A binder at this site has to grip a loop rich in glycine, proline and polar residues, flanked by hydrophobic side chains on neighbouring strands and helices. Polar groups give up water when buried, so they need well-placed hydrogen-bond partners. The target is a Nudix hydrolase domain-containing protein from Phycisphaerales, and the binder is a nanobody.

Target sequence: MPKAAPKDIEFIARGLATNRSRLLVCRNRKHGYCYLPGGHIDPGERAAEALAREFLEETGLTIAVGPFLLASENIFAQRNKPKHEFTALFHVEHADGPWPDPVPSLEDKLAFEWIELAALPESGLLPPTTLAWLMAGGPDQPTNSHEATWISDRQND

Starting nanobody: EVQLVESGGGLVQAGGSLRLSCAASGRRFSFPYMGWFRQAPGKERTFVARIGYILGTTYYADSVKGRFTISRDNAKNTVYLQMNSLKPEDTAIYYCAATTRRGGLTDFDYWGQGTQVTVSS

Structure prediction before any mutation:
Amino acid sequence: MPKAAPKDIEFIARGLATNRSRLLVCRNRKHGYCYLPGGHIDPGERAAEALAREFLEETGLTIAVGPFLLASENIFAQRNKPKHEFTALFHVEHADGPWPDPVPSLEDKLAFEWIELAALPESGLLPPTTLAWLMAGGPDQPTNSHEATWISDRQND
Amino acid sequence: EVQLVESGGGLVQAGGSLRLSCAASGRRFSFPYMGWFRQAPGKERTFVARIGYILGTTYYADSVKGRFTISRDNAKNTVYLQMNSLKPEDTAIYYCAATTRRGGLTDFDYWGQGTQVTVSS
């Protein structure tokens, strides 16, 4: 990993959508990695608004943004570029009935895929801390508190 | 308003099986947790099983692990309890429960009226 510090902190909204024991992921067609759908929060924009906007732009679908589930902070390198991300994760549902299968993509470089929840350990879903949280039961985990989970991670030098 | 309606109860011989259903009605698919409880005659209501909406994660009381299976069909807003290897100790009124909030395993806000399960020896 490069030792250079990130130049910016990125604020991202992402959605957790499930359908028939499957999880919706966004896959980069060129590099093959996958992550939860969403995108950057614009200045002046609420996180839930950003998530709805990004879904509409990327898929043409209108979503209902549900409860806030997780705040995560990740400091890592992506193809030798240092990154510092804050992500707000929300539950999302399709606003206009059942989810389509597949979910369409309006961006040539991206595909949207339903992956089986049972296959999650082999999915390579990024970031690894979100994957670990999901494998432990994610928002379904019992808790003594109604508060959302906070995760902060920095990869070793 | 929220309504939970159980069905599938009845009389069954020890070692037999039953499948309970609970249909939820109301506004939207907004129950992140649904579950089953039971109340034997003269006893307090106890936890049986819980399933999450988002990931489908399941939790069971120790007394039913390996014999009972909870599942849900989110499109039908329905939760199921498959009960196998039934014992006379499983005789109880079985209640469906739901909640919109995260909490402990037994923290539920909405309750059905119950369905009787009787296991004869």

Nothing here is measured in a lab: every structure and outcome is a computational prediction. Numbering is sequential along each chain, not an antibody scheme, and all edits are to the binder.

## Design 1: G52D, G56S

In CDR2, G52 grazes target D140, and the backbone of G56 hydrogen-bonds to it. With the running best (so far the starting nanobody) as the baseline, the pair sharply lowers predicted affinity. No reliable pose emerges. A carboxylate beside D140 may be repelled, or the turn may need glycine's flexibility.

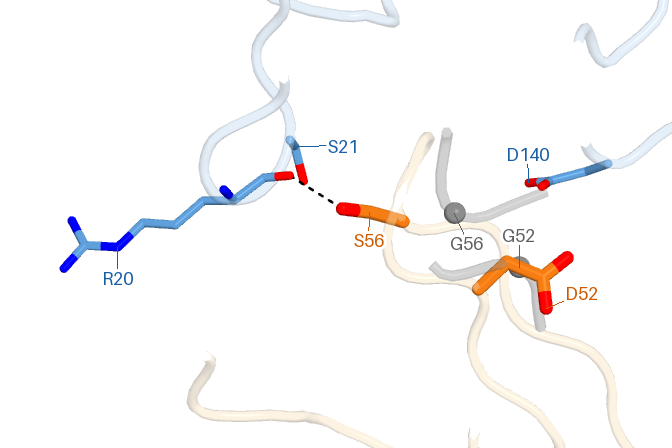
G52D and G56S near target R20, S21 and D140, with old side chains gray, new ones orange and target residues blue. Throughout, dashed lines are the polar contacts of just the one model drawn; the text goes by what most predictions agree on, which may be fewer bonds.

## Design 2: T57P

T57 in CDR2 rests against target D140 and hydrogen-bonds to it through both backbone and side chain. On this prediction, T57P would make binding much weaker. The binder's placement becomes uncertain, probably because proline lacks a backbone NH and constrains the loop.

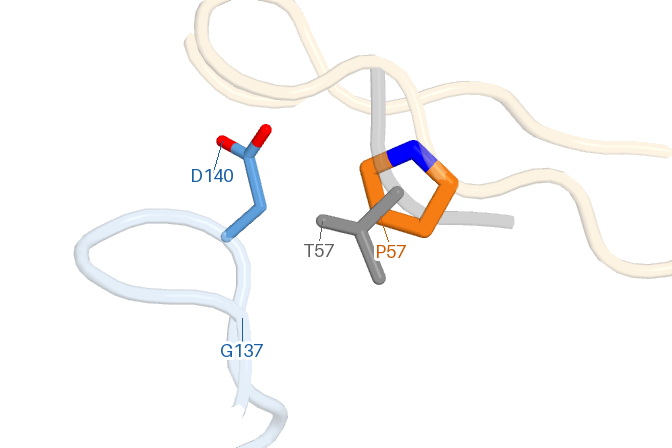
T57P with target G137 and D140.

## Design 3: Y53W, R102N, L105G

Y53 in CDR2 lies against target H91. In CDR3, the R102 backbone bonds to target H146, and L105 covers target P142. Under these edits, predicted affinity drops steeply. There is no trustworthy complex to inspect, though glycine presumably gives up leucine's nonpolar contact.

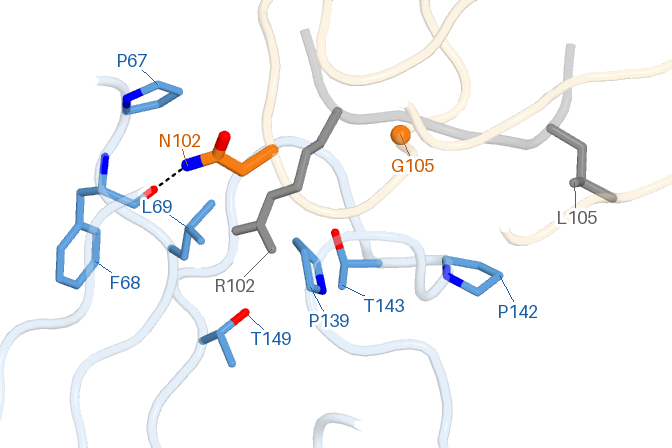
R102N and L105G near target L69, P139, P142 and T143.

## Design 4: Y53W, R102Q, G103R

Y53 touches target H91, R102 bonds to H146, and G103 pairs backbone to backbone with T143. With these edits in place, the modelled binder plausibly binds worse. Its pose is unresolved. Arginine may crowd the backbone pairing, but the other edits could equally be responsible.

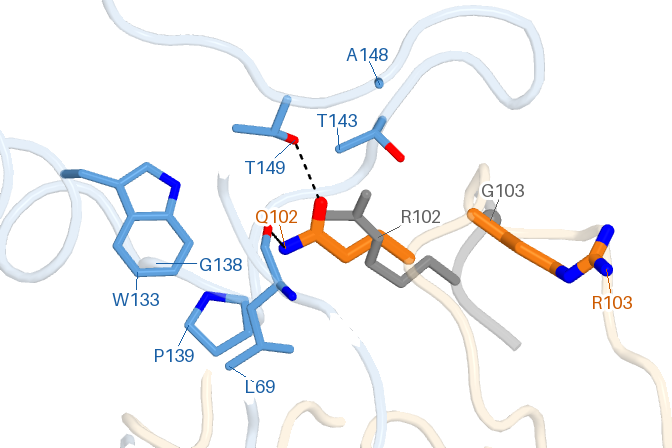
R102Q and G103R near target W133, P139, T143 and T149.

## Design 5: F29K

F29 in CDR1 only brushes target E93. Against the running best, F29K keeps predicted affinity at about baseline, and it is not carried forward. K29 finds no lasting partner, and binder L55 loses contact with target L134. Position 29 seems too peripheral for a positive charge to exploit E93.

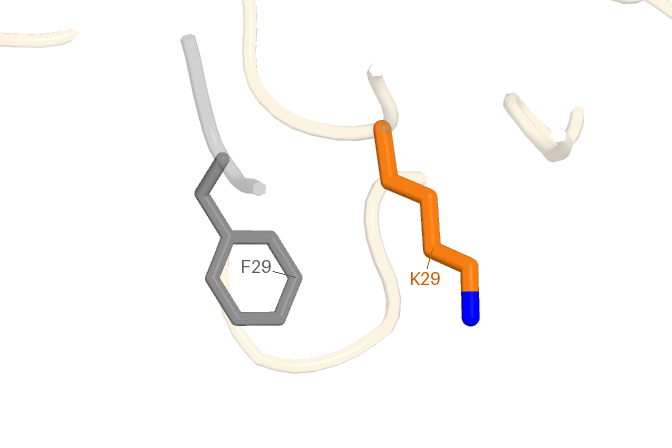
F29K, with the old binder laid onto the new pose and no target residue close enough to draw.

## Design 6: Y59R, R102Q

Y59, at the end of CDR2, leans on target P142, while R102 bonds to H146. On this prediction, the pair would weaken binding greatly. No dependable pose results. Aromatic rings suit proline, so losing the tyrosine may matter, although neither edit is tested alone.

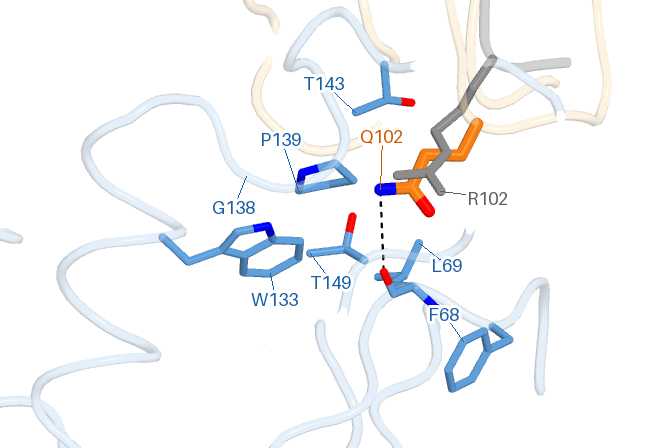
R102Q near target L69, W133, P139 and T143.

## Design 7: F29L, Y53R, I54Y

F29 skims target E93, and Y53 touches H91. I54 sits among target L16, L69, H91 and P139, its backbone bonded to T18. Under these edits, predicted affinity goes up, and this becomes the running best.

R53 forms a salt bridge with target E93. Y54 keeps the T18 bond and the packing on L69, H91 and P139, and both new residues bond to D140 through their backbones. L29 makes no stable contact. Charge pairing and a broader ring are plausible contributors, but this design cannot separate them.

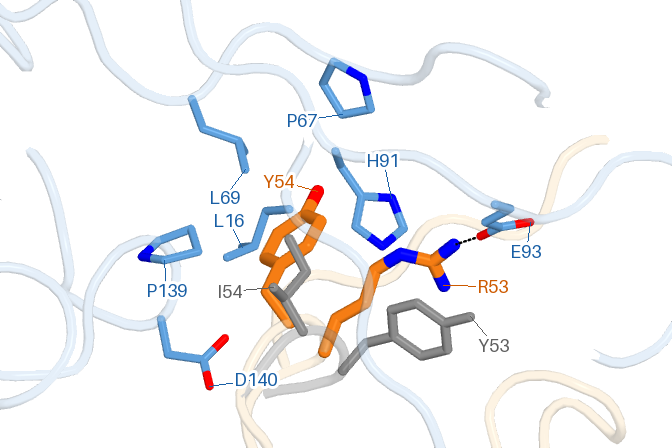
Y53R and I54Y among target L69, H91, E93, P139 and D140.

## Design 8: L55F, L105M

L55 in CDR2 nestles against target L117, L134, G137 and P139, while L105 now has no consistent contact. With both edits in place, the modelled binder plausibly binds worse. F55 additionally reaches target L16, T18 and G138, and M105 grazes T143. The ring may fit awkwardly despite touching more, or methionine may be the cost.

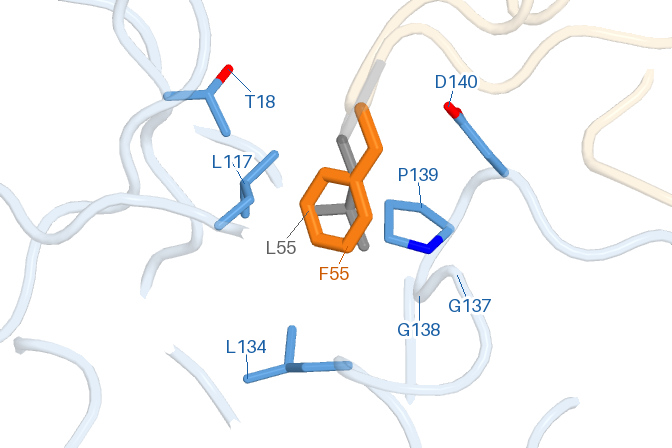
L55F among target T18, L117, L134 and P139.

## Design 9: G52L, R53G, L105H

G52 lies at the edge of target D140, R53 pairs with E93 and bonds to D140, and L105 has no regular partner. Relative to the running best, these edits lower predicted affinity severely. The binder has no convincing placement. G53 cannot form the salt bridge, and, as in design 1, a side chain at 52 may lack room.

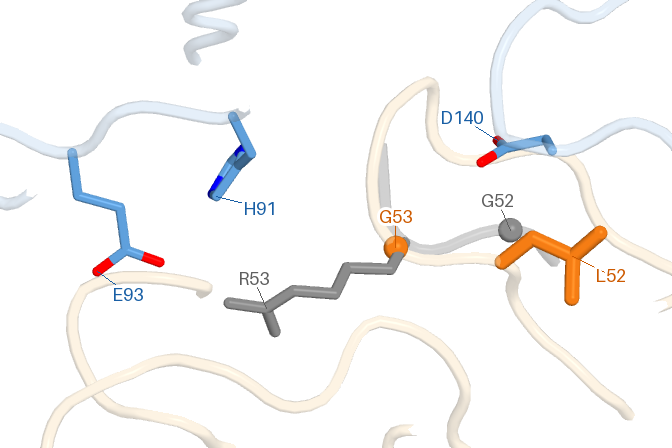
G52L and R53G near target H91, E93 and D140.

## Design 10: M34I

M34 in CDR1 makes no persistent contact with the target. On this prediction, M34I would make binding weaker. I34 makes none either, so contacts do not explain the result. This position usually faces the nanobody core, where a branched side chain could shift the loops.

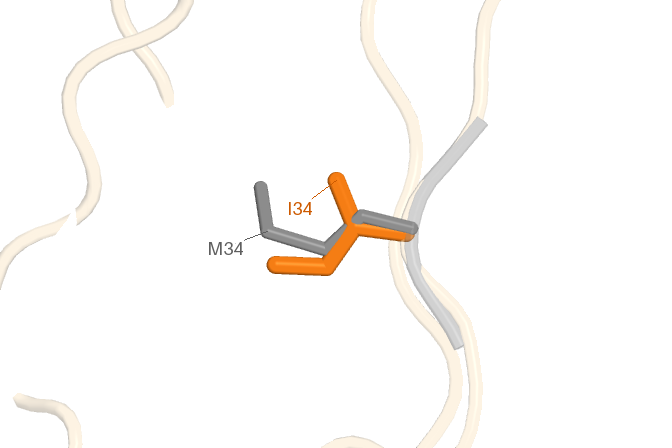
M34I, with no target residue close enough to draw.

## Design 11: R53Y, Y54I, G103S

R53 pairs with target E93, Y54 packs against L69, H91 and P139, and G103 lightly touches P142 and T143. Under these edits, two of which restore starting residues, predicted affinity goes down. Y53 touches H91 and replaces the salt bridge with a hydrogen bond to E93. I54 keeps tyrosine's contacts and adds L16, while S103 just reaches T143. Losing the charge or the ring may contribute.

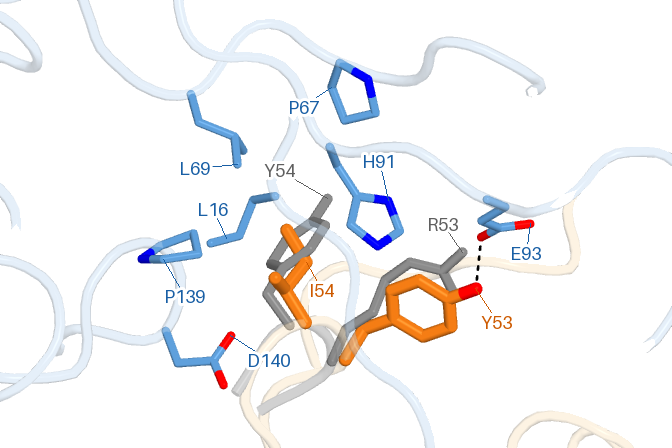
R53Y and Y54I among target L16, H91, E93 and P139.

## Design 12: F31L

F31 in CDR1 has no sustained contact with the target. With F31L in place, the modelled binder plausibly binds better, making this the running best. L31 also stays off the target. Elsewhere, binder R50 bonds to the D140 backbone, Y59 meets P142 and R101 meets H146, while bonds from Y33 to D140 and R102 to T143 disappear. The benefit is probably indirect, through how the loops settle.

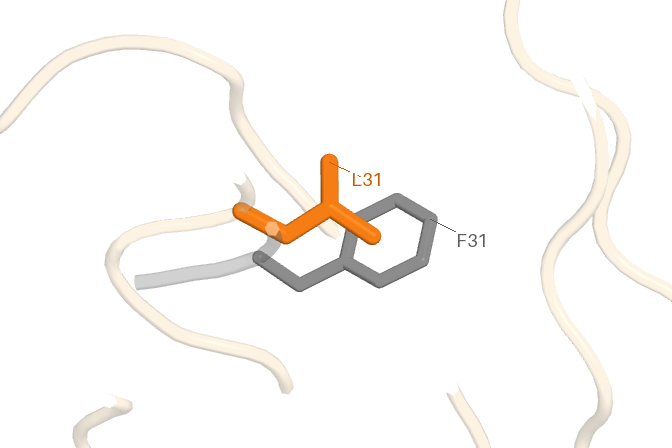
F31L, with no target residue near enough to show.

## Design 13: Y54I

Y54 packs against target L69, H91 and P139, with backbone bonds to T18 and D140. With the running best as the baseline, Y54I alone lowers predicted affinity sharply. I54 retains those contacts and adds L16, so its own contacts do not explain the drop. Binder R50 and R53 lose their bonds to D140, suggesting that tyrosine fills the space better and helps position its neighbours.

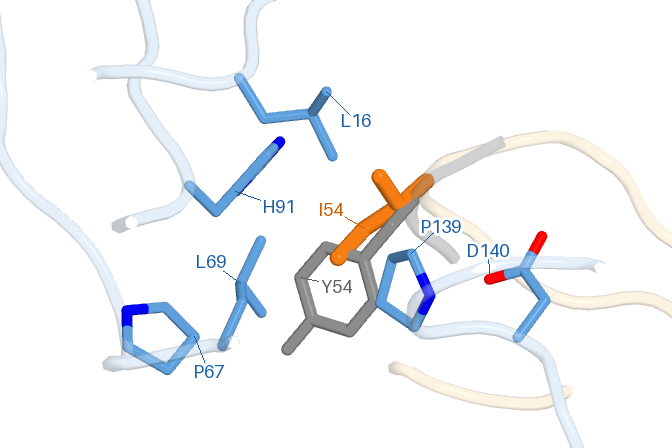
Y54I among target L16, L69, H91, P139 and D140.

## Design 14: P32Y, T57V

P32 in CDR1 grazes target D140. T57 touches G137 and D140, bonding to the latter through backbone and side chain. On this prediction, the pair would make binding stronger, and it joins the running best.

Y32 has no stable contact. V57, shaped like threonine, keeps the packing and backbone bond, so the hydroxyl appears dispensable. Binder Y33 gains a bond to the P139 backbone and R102 to the Q141 backbone, while R53 loses its salt bridge. Either edit could drive the gain.

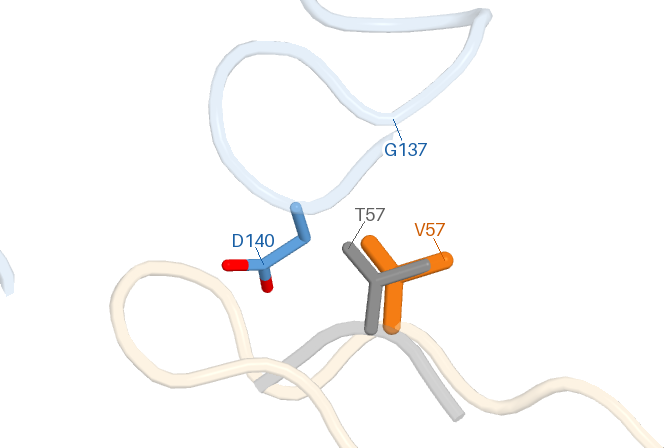
T57V with target G137 and D140.

## Design 15: M34I, Y54I, G103T

M34 is off the interface, Y54 packs against target L69, H91 and P139, and G103 pairs with the T143 backbone. Under these edits, predicted affinity falls far. I34 stays away from the target, I54 loses L69, and T103 preserves the backbone pairing. M34I and Y54I are each unfavorable alone, so threonine need not be the cause.

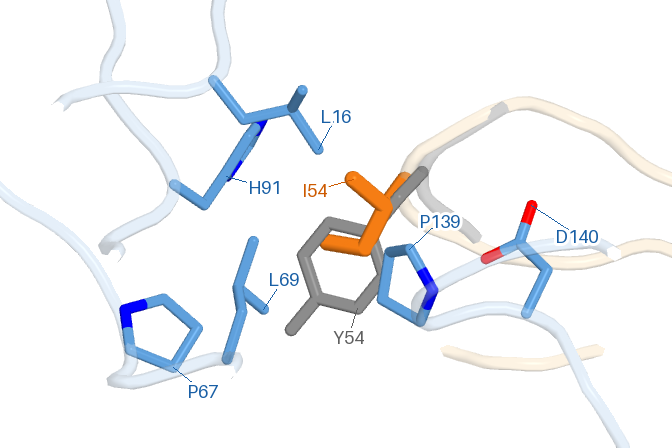
Y54I near target L16, L69, H91 and P139.

## What this target wants

The overall best is design 14, carrying F29L, F31L, P32Y, Y53R, I54Y and T57V. It has a confidently modelled interface and is predicted to bind far better than the start.

Final nanobody: EVQLVESGGGLVQAGGSLRLSCAASGRRLSLYYMGWFRQAPGKERTFVARIGRYLGVTYYADSVKGRFTISRDNAKNTVYLQMNSLKPEDTAIYYCAATTRRGGLTDFDYWGQGTQVTVSS

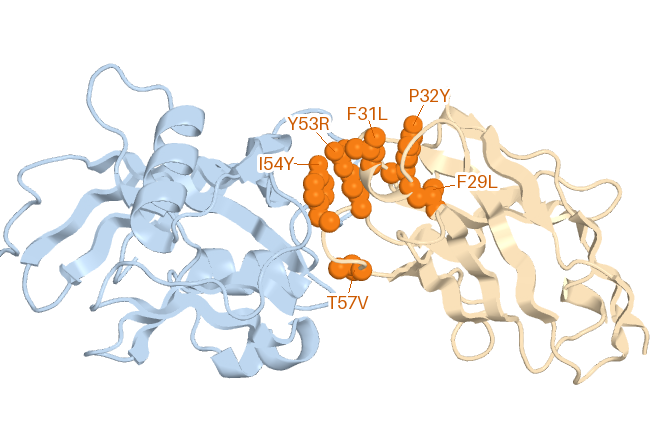
The final complex, with the target pale blue, the binder pale orange and side chains that differ from the start as orange spheres.

The predictions favor a CDR2 whose backbone, from 53 to 57, hydrogen-bonds to target D140. The best-supported side chain is tyrosine at 54, against target L69, H91 and P139. Around it, the favored design has leucine at 55 against L117 and P139, valine at 57, and arginine at 53, whose salt bridge to E93 appears optional.

Along the target loop, binder Y33 holds P139 and D140, Y59 and L105 cover P142, and R102 engages Q141, T143 and T149. G103 and G104 pair with the T143 backbone. Off the interface, the predictions prefer leucine at 31 and methionine at 34.

They disfavor proline at 57 and isoleucine at 34 or 54. Replacing glycine at 52, 56 or 103, or changing 55, 59, 102 or 105, also looks risky, though that evidence comes only from combined edits.